# Fitting a nanobody to a FabZ family dehydratase

A glutamine sits on a helix near the C terminus of this target, a 3-hydroxyacyl-ACP dehydratase FabZ family protein from Pseudoalteromonas. Its amide can both donate and accept hydrogen bonds, and the starting nanobody met it with a serine and a leucine. Every structure and verdict here comes from computation, and no affinity was measured.

Target: MNIEYNQLIDRIIEHNSLDAIVCESEVPERAPIFEGHFPGNPIIPGVILIEMMAQAGGYIHMLSKNFEEMAYLATVRSAKFRSFVTPNQVLTIRSKIAHHGDGYLICKAKIYDATGAVVADSELMLKLQRFANEQMRSHIKNIALQAGWKGHDL

Starting nanobody: QVKLQESGGGLVQPGESLTLSCAVSVRNFIPSLMGWYRQAPGKQREMVASILSSGSTDYLDSVKGRFTVSRDNTKNTVKLQMNSLKPEDTAIYYCNAQNIYIIGILDYWGQGTQVTVSS

Here is the predicted structure of the unmutated complex.
């Protein structure tokens, strides 16, 4: 992950169109956010874990629809943080669409550590809107391609 | 509390150069897209130049070859080098930054800096 760039998904491992996704993300050893959260005890803030789960959920729709719409977080229906997430580990993020609404998704997600333990989970409402501009659409699509998306389901 | 602070505007003669600069007030947030828009009196605001955090750029056709946008993600700044200025470049120039991941589309604007090219 690159927190300063808001790029929280490093790899797209599996995608099932309009259904589910599996992603991976590496927690860096150092990041500016760890200077304040917490000095001498670096921990990923819970809001970053929520954004990570939102990005994974958003990819389910965006990959399936070739980025016709952006999915962004409208509501956190629930979030649970079960363990602290510290630097120098690989996280697995699993998300599925629980409900397709008119212009929104309900996504359920879990984050797993390298041991397979659940460190966080959520239920998120993602709103669907057209991208504000083509540059941003192309940028987000290129991030997904760099993360291993082949332009079709994996 | 993201703020965009512009500088470098002024009054110049045709053919002269200016450099506009814009700084993002925080370093733990690097916008996905930064750019410059301009608005002349009685006209709509138009994109002049934009730059992704990756370094990829886009330009308004009428400024291609004269203007260069650049950014420094370490300093969290964006610059517009304006060469061969013309009277039609006279406008208020606005810095813009965009990010769309946390709360939807986060669109930040500077207060604007006046560029006047005398006729």
């Amino acid at each position: 992950m690159n927190i300063e760039y808001n790029q929280l998904i490093d790899r797209i491992i599996e995608h099932n169109s309009l259904d589910a996704i599996v992603c991976e993300s590496e927690v860096p050893e150092r990041a500016p956010i760890f200077e304040g959260h917490f000095p001498g005890n670096p921990i990923i803030p819970g809001v970053i874990l929520i954004e990570m789960m939102a990005q994974a959920g958003g990819y389910i729709h965006m990959l399936s629809k070739n980025f016709e719409e952006m999915a962004y977080l409208a509501t956190v229906r629930s979030a649970k943080f079960r363990s602290f997430v510290t630097p120098n580990q690989v996280l697995t993020i699993r998300s599925k669409i629980a409900h397709h609404g008119d212009g929104y998704l309900i996504c359920k997600a879990k984050i797993y550590d390298a041991t397979g333990a659940v460190v966080a989970d959520s239920e998120l409402m993602l709103k669907l809107q057209r991208f504000a501009n083509e540059q941003m659409r192309s940028h987000i699509k290129n991030i997904a391609l760099q993360a291993g998306w082949k332009g079709h389901d994996l | 509390q993201v703020k965009l602070q512009e500088s470098g505007g002024g009054l110049v003669q045709p053919g002269e150069s200016l450099t506009l600069s814009c700084a993002v007030s925080v370093r733990n947030f690097i916008p996905s897209l930064m750019g410059w828009y301009r608005q002349a009196p009685g006209k709509q605001r138009e994109m002049v130049a934009s730059i992704l955090s990756s370094g990829s750029t886009d330009y308004l056709d009428s400024v291609k070859g004269r203007f260069t946008v650049s950014r420094d993600n370490t300093k969290n700044t964006v610059k517009l080098q304006m060469n061969s200025l013309k009277p039609e470049d006279t406008a208020i120039y606005y810095c813009n930054a965009q990010n769309i991941y946390i709360i939807g589309i986060l669109d930040y604007w500077g207060q604007g800096t006046q560029v006047t090219v005398s006729s």

Numbering is sequential along each chain, with no antibody scheme. A script chose the substitutions, applying each set to the template, meaning the best design so far.

## Design 1: F29S + G104R

F29S + G104R came out ahead of the starting nanobody in the prediction. In CDR1, F29 had only grazed target E4, whereas serine hydrogen-bonded to that residue's backbone and lay against target Y5. In CDR3, G104 had brushed target Y72, and arginine now formed a salt bridge with target E51.

Either new polar contact could have helped, though the pose also shifted: binder I30 let go of target E4, and binder S32 moved from target M136 to H139. This became the template.

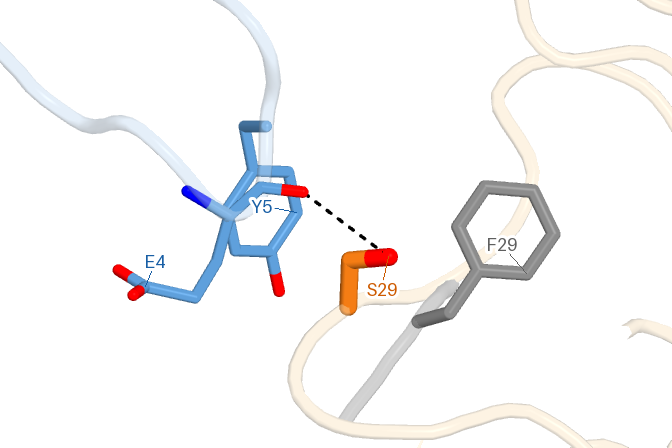
F29S beside target E4 and Y5, with the old binder laid onto the new pose, the old side chain gray, the new one orange and target residues blue. These views use one predicted model apiece and draw its polar contacts as dashes; the text counts only contacts that most of the models share.

## Design 2: S56D + I103V

The calculation strongly favored S56D + I103V. CDR2 position 56 kept its backbone hydrogen bond to the helix glutamine, target Q135. In CDR3, I103 had rested against target E51, A54, Q55 and A71. Valine stayed on A54 and Q55 but also reached L73, making a backbone-to-backbone hydrogen bond with it.

The shorter side chain may have let the loop settle against the target's strand, and binder I105 gained contact with Y72 there. Both substitutions were carried forward, their separate contributions unknown.

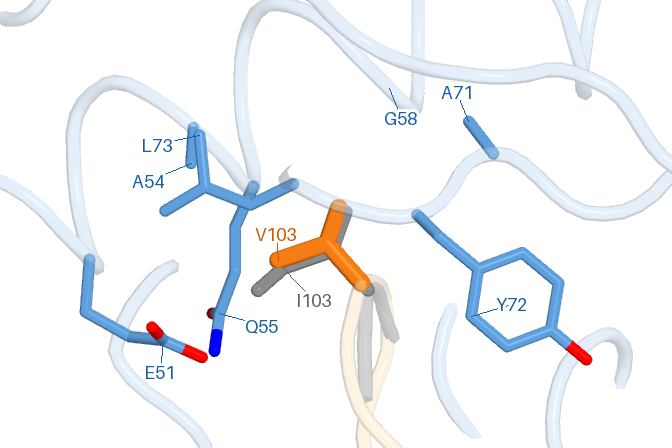
I103V among target E51, A54, Q55, A71 and L73.

## Design 3: D56F + T57S

D56F + T57S fell far behind in the prediction. In the template's CDR2, D56 hydrogen-bonded to target Q135 through its backbone, and T57 skimmed the same residue. The variant could not be placed reliably, so its contacts are unknown. A large hydrophobic ring may be a poor neighbor for that amide.

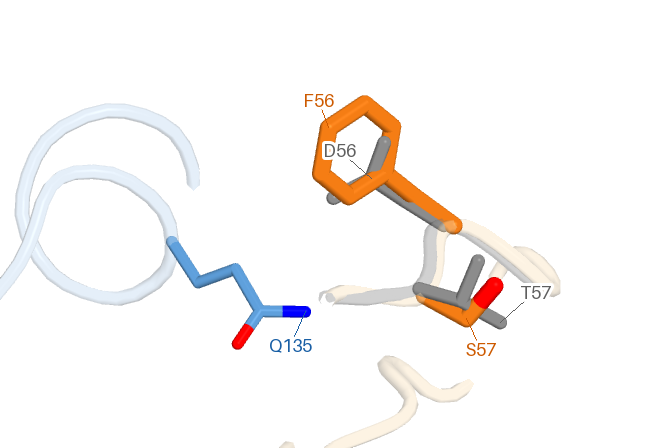
D56F and T57S near target Q135, with the variant laid onto the earlier design's pose.

## Design 4: L33A + D58Q

L33A + D58Q was predicted to be harmful. Alanine gave up the light touch that CDR1's L33 had on target Q135, while glutamine at CDR2 position 58 leaned on Q135 as aspartate had. Binder S50 lost its backbone hydrogen bond to Q135, and L52 left target H139. Perhaps the leucine or the aspartate helped position CDR2.

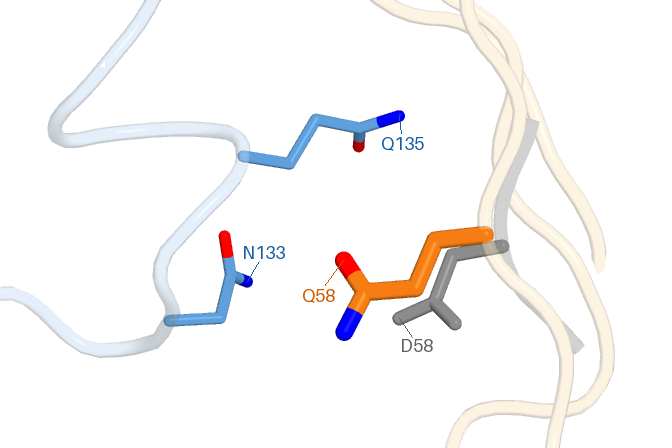
D58Q with target N133 and Q135.

## Design 5: L33E + D56I

The calculation strongly disfavored L33E + D56I. No dependable pose emerged to compare with the template, where L33 grazed target Q135 and D56's backbone bonded to it. A new charge at 33 could be responsible, although this was another hydrophobic replacement for D56.

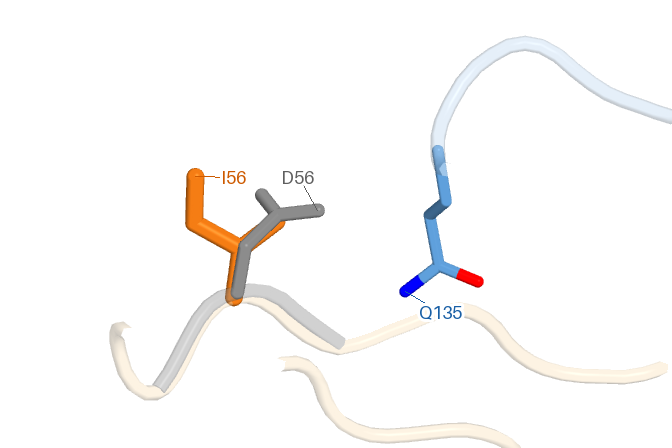
D56I near target Q135, with the variant laid onto the earlier design's pose.

## Design 6: I30F + Y101W

I30F + Y101W was predicted to be very harmful. CDR1's I30 had lightly touched target Y5, and CDR3's Y101 had lain against Y5 and N6. Enlarging both may have crowded this N-terminal patch, but the resulting pose was too uncertain to tell.

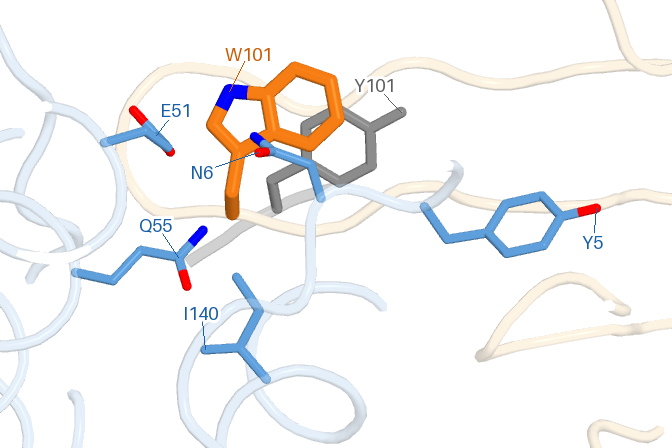
Y101W with target Y5, N6, E51, Q55 and I140.

## Design 7: D56Y + V103I

D56Y + V103I came out far behind in the prediction. It altered the residues whose backbones bonded to target Q135 and L73, and no trustworthy pose remained. Earlier templates had accommodated I103, so suspicion falls more on the tyrosine. Position 56 had now accepted serine and aspartate, while designs with bulkier, more hydrophobic residues there had fared badly.

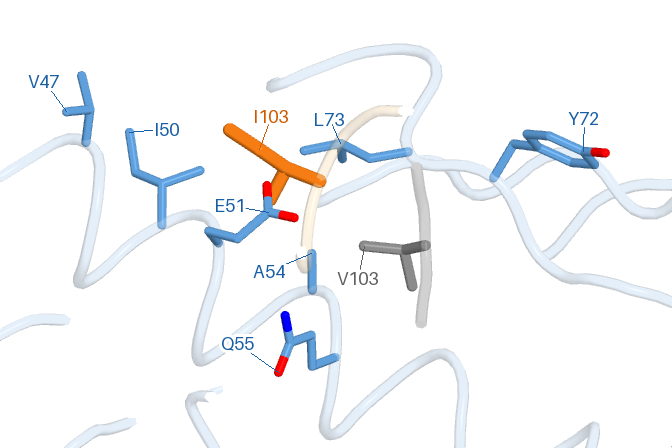
V103I near target A54, Q55, Y72 and L73, with the variant laid onto the earlier design's pose.

## Design 8: T57I + I105V

T57I + I105V was predicted to be helpful. CDR2 position 57 still only skimmed target Q135, and valine at CDR3 position 105 occupied the same hydrophobic patch as isoleucine, formed by target M70, Y72 and M136. These unchanged contacts do not explain the gain. The design became the new template.

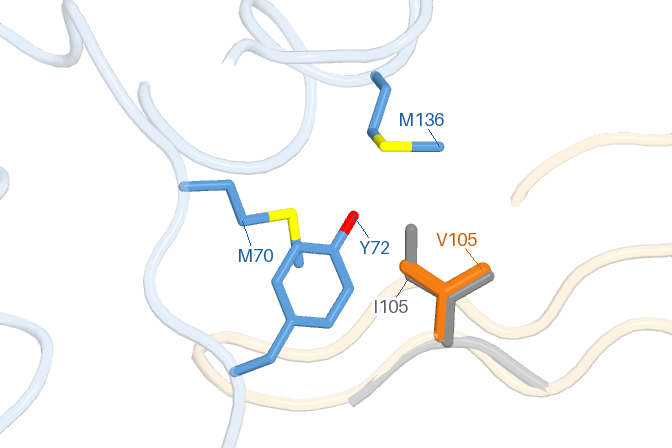
I105V against target M70, Y72 and M136.

## Design 9: I51M + L52Y

The calculation put I51M + L52Y far behind the new template. In CDR2, methionine lost I51's faint contact with target Q135. L52 had spanned target Q135 and H139, whereas tyrosine kept Q135, left H139 and hydrogen-bonded to target N133.

CDR3 picked up contacts, but binder S50 lost its hydrogen bonds to Q135, and D56 lost its backbone bond there. The ring may have pushed CDR2 away from the glutamine.

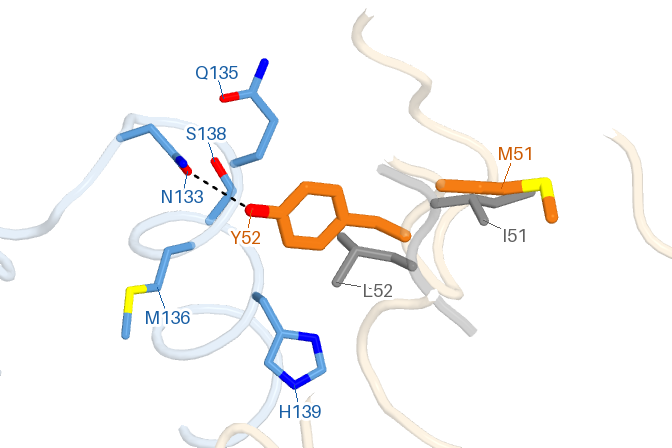
L52Y and I51M with target N133, Q135, M136 and H139.

## Design 10: L52F + I100V

L52F + I100V was heavily disfavored by the calculation. Phenylalanine retained leucine's contacts with target Q135 and H139. Valine in CDR3 retained those of I100 with target M136, H139 and I140, and added a backbone hydrogen bond to H139.

Yet binder S50 and D56 again lost their backbone bonds to Q135, and S32 slipped off H139. Gains along CDR3 apparently could not compensate.

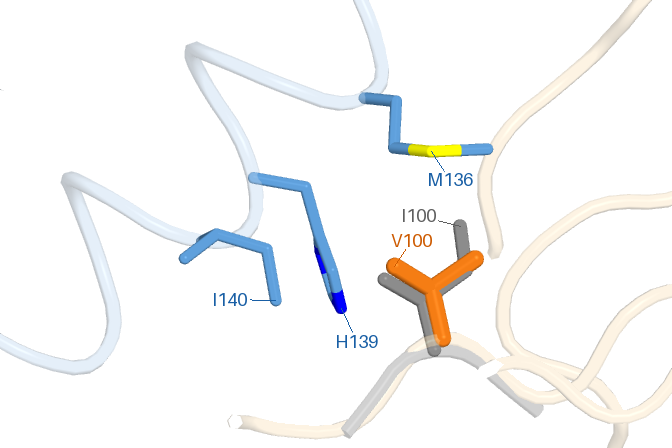
I100V against target M136, H139 and I140.

## Design 11: S50Q + D58E

S50Q + D58E came out behind in the prediction. At CDR2 position 50, glutamine still hydrogen-bonded to target Q135 and rested against it, but the backbone bond seen with serine was gone. E58 only grazed Q135, where D58 had sat snugly. Both substitutions lengthened a polar side chain, suggesting that short ones fit better here.

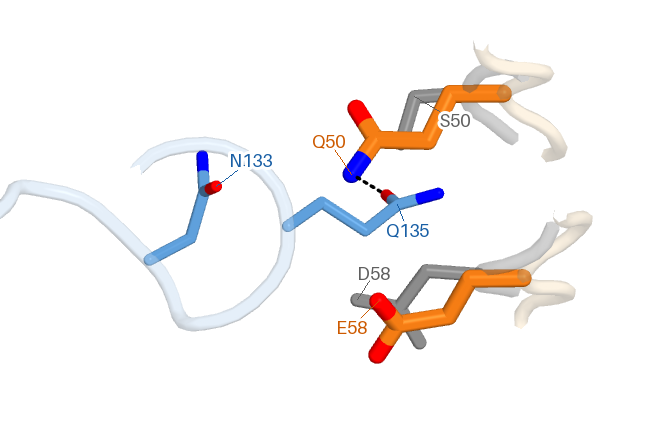
S50Q and D58E beside target N133 and Q135.

## Design 12: I57N + Y101W

The prediction for I57N + Y101W was very unfavorable. Position 57 remained at the fringe of target Q135. Tryptophan left Y101's partner, target Y5, made a backbone hydrogen bond to N6, and spread across Q55, Y59, M70 and I140.

The pose shifted, and CDR1 traded away the contacts of N28, S29 and S32 with target E4, Y5 and H139, respectively, for others. The larger ring may have gained its reach by displacing the rest of the binder.

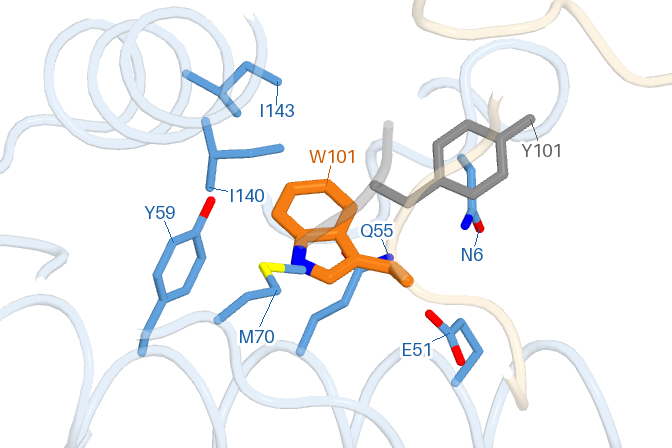
Y101W among target N6, Q55, Y59, M70 and I140.

## Design 13: S53G + Y101L

S53G + Y101L trailed the template by a wide margin in the prediction. Glycine removed S53's slight contact with target H139 and may have made CDR2 more flexible. Leucine at 101 kept target N6 but lost Y5. Since tryptophan had also lost Y5, tyrosine may have the right shape to bridge those residues.

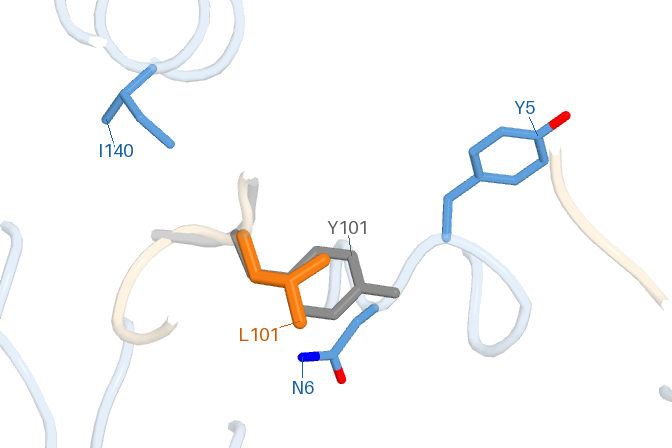
Y101L with target Y5, N6 and I140.

## Design 14: S32T + L52F

The calculation disfavored S32T + L52F. CDR1's S32 had hydrogen-bonded to target H139, but threonine merely rested against it. F52 touched target Q135 and H139 as leucine had, and binder I100 gained a backbone bond to H139.

Binder S50 lost its hydrogen bonds to Q135, as did the backbone of D56. Similar losses accompanied every aromatic residue tried at 52, which points to the ring as their cause.

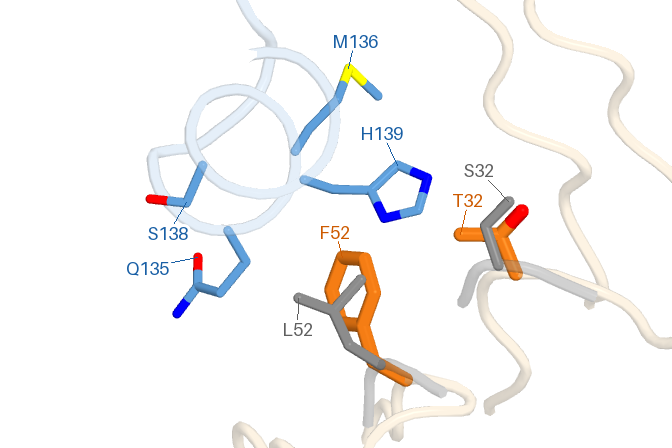
L52F and S32T near target Q135, M136 and H139.

## Design 15: S32N + D58Y

S32N + D58Y was predicted to do substantial harm. Asparagine, like threonine, touched target H139 without reproducing serine's hydrogen bond, so being polar did not seem sufficient. Tyrosine at 58 made only glancing contact with target Q135, a looser fit than aspartate's.

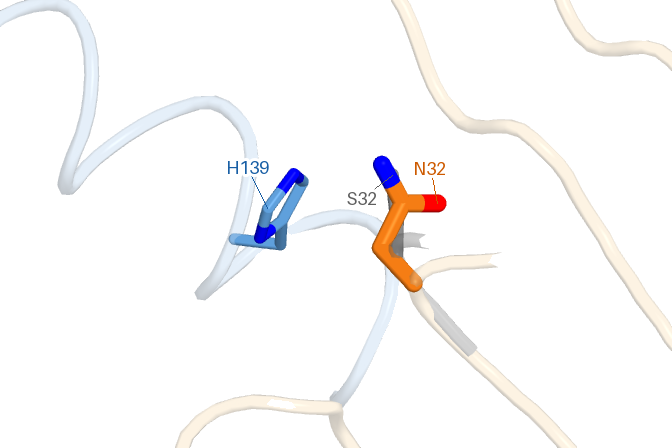
S32N beside target H139.

## Design 16: I102E + R104G

I102E + R104G landed far behind in the prediction, with no credible pose. In the template's CDR3, I102 nestled among target Q55, Y59, I140 and I143, and R104 paired with target E51. The substitutions put a charge where a largely hydrophobic pocket had been filled and removed the side chain making the salt bridge. The starting nanobody had managed with G104, so the glutamate may be the greater problem.

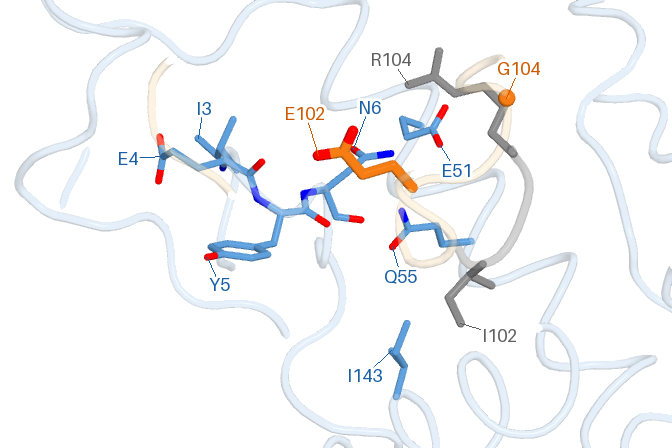
I102E and R104G near target E51, Q55 and I143, with the variant laid onto the earlier design's pose.

## Design 17: N28M + L33I

The calculation weighed heavily against N28M + L33I. In CDR1, N28 had sat against target E4 and P32, but methionine found no stable partner. Isoleucine at 33 touched target Q135 more closely than leucine, and binder V103 gained target Y72, while L52 lost H139. The lost contacts may have outweighed the new ones.

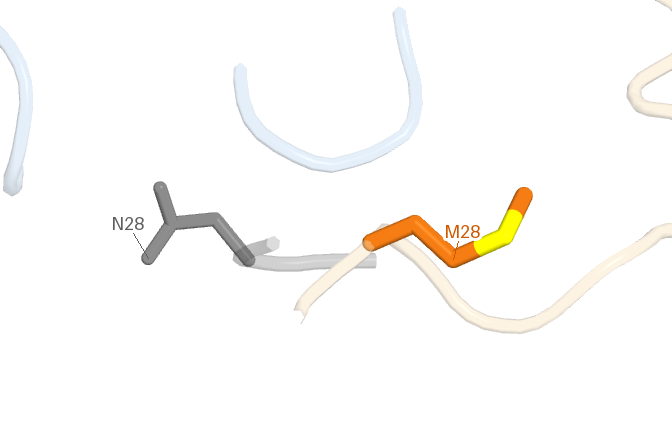
N28M, with the old binder laid onto the new pose and no target residue close enough to draw.

## What this target wants

Design 8 was the best overall, combining F29S + S56D + T57I + I103V + G104R + I105V. It came out far ahead of the start, with a confidently predicted interface.

Final nanobody: QVKLQESGGGLVQPGESLTLSCAVSVRNSIPSLMGWYRQAPGKQREMVASILSSGDIDYLDSVKGRFTVSRDNTKNTVKLQMNSLKPEDTAIYYCNAQNIYIVRVLDYWGQGTQVTVSS

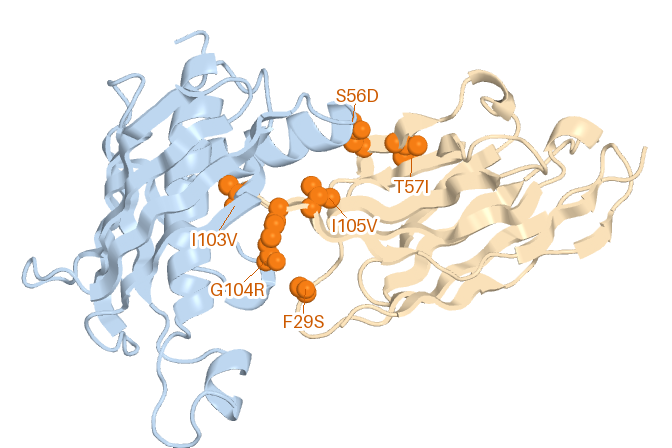
The final complex, with the target pale blue, the binder pale orange and side chains that differ from the start as orange spheres.

Substitutions were always paired, so preferences at single positions are inferences. Around target Q135, the predictions favor short polar residues in CDR2: S50 and D56 for hydrogen bonding, with D58 alongside. They favor leucine at binder position 52 and serine at 32 to engage target H139, and N28, S29 and I30 against the target's N terminus.

In CDR3, they favor aliphatic side chains: I100 and I102 against the target's helices, and the compact V103 and V105 along its M70 to L73 strand. Binder Y101 bridges target Y5 and N6, while R104 supplies a positive charge for target E51.

The predictions argue against bulky hydrophobic residues at binder position 56, aromatic rings at 52, longer side chains at 32, 50 and 58, replacing Y101, and a negative charge at 102. Extra CDR3 contacts were not favored when they came at the expense of the hydrogen bonds to target Q135.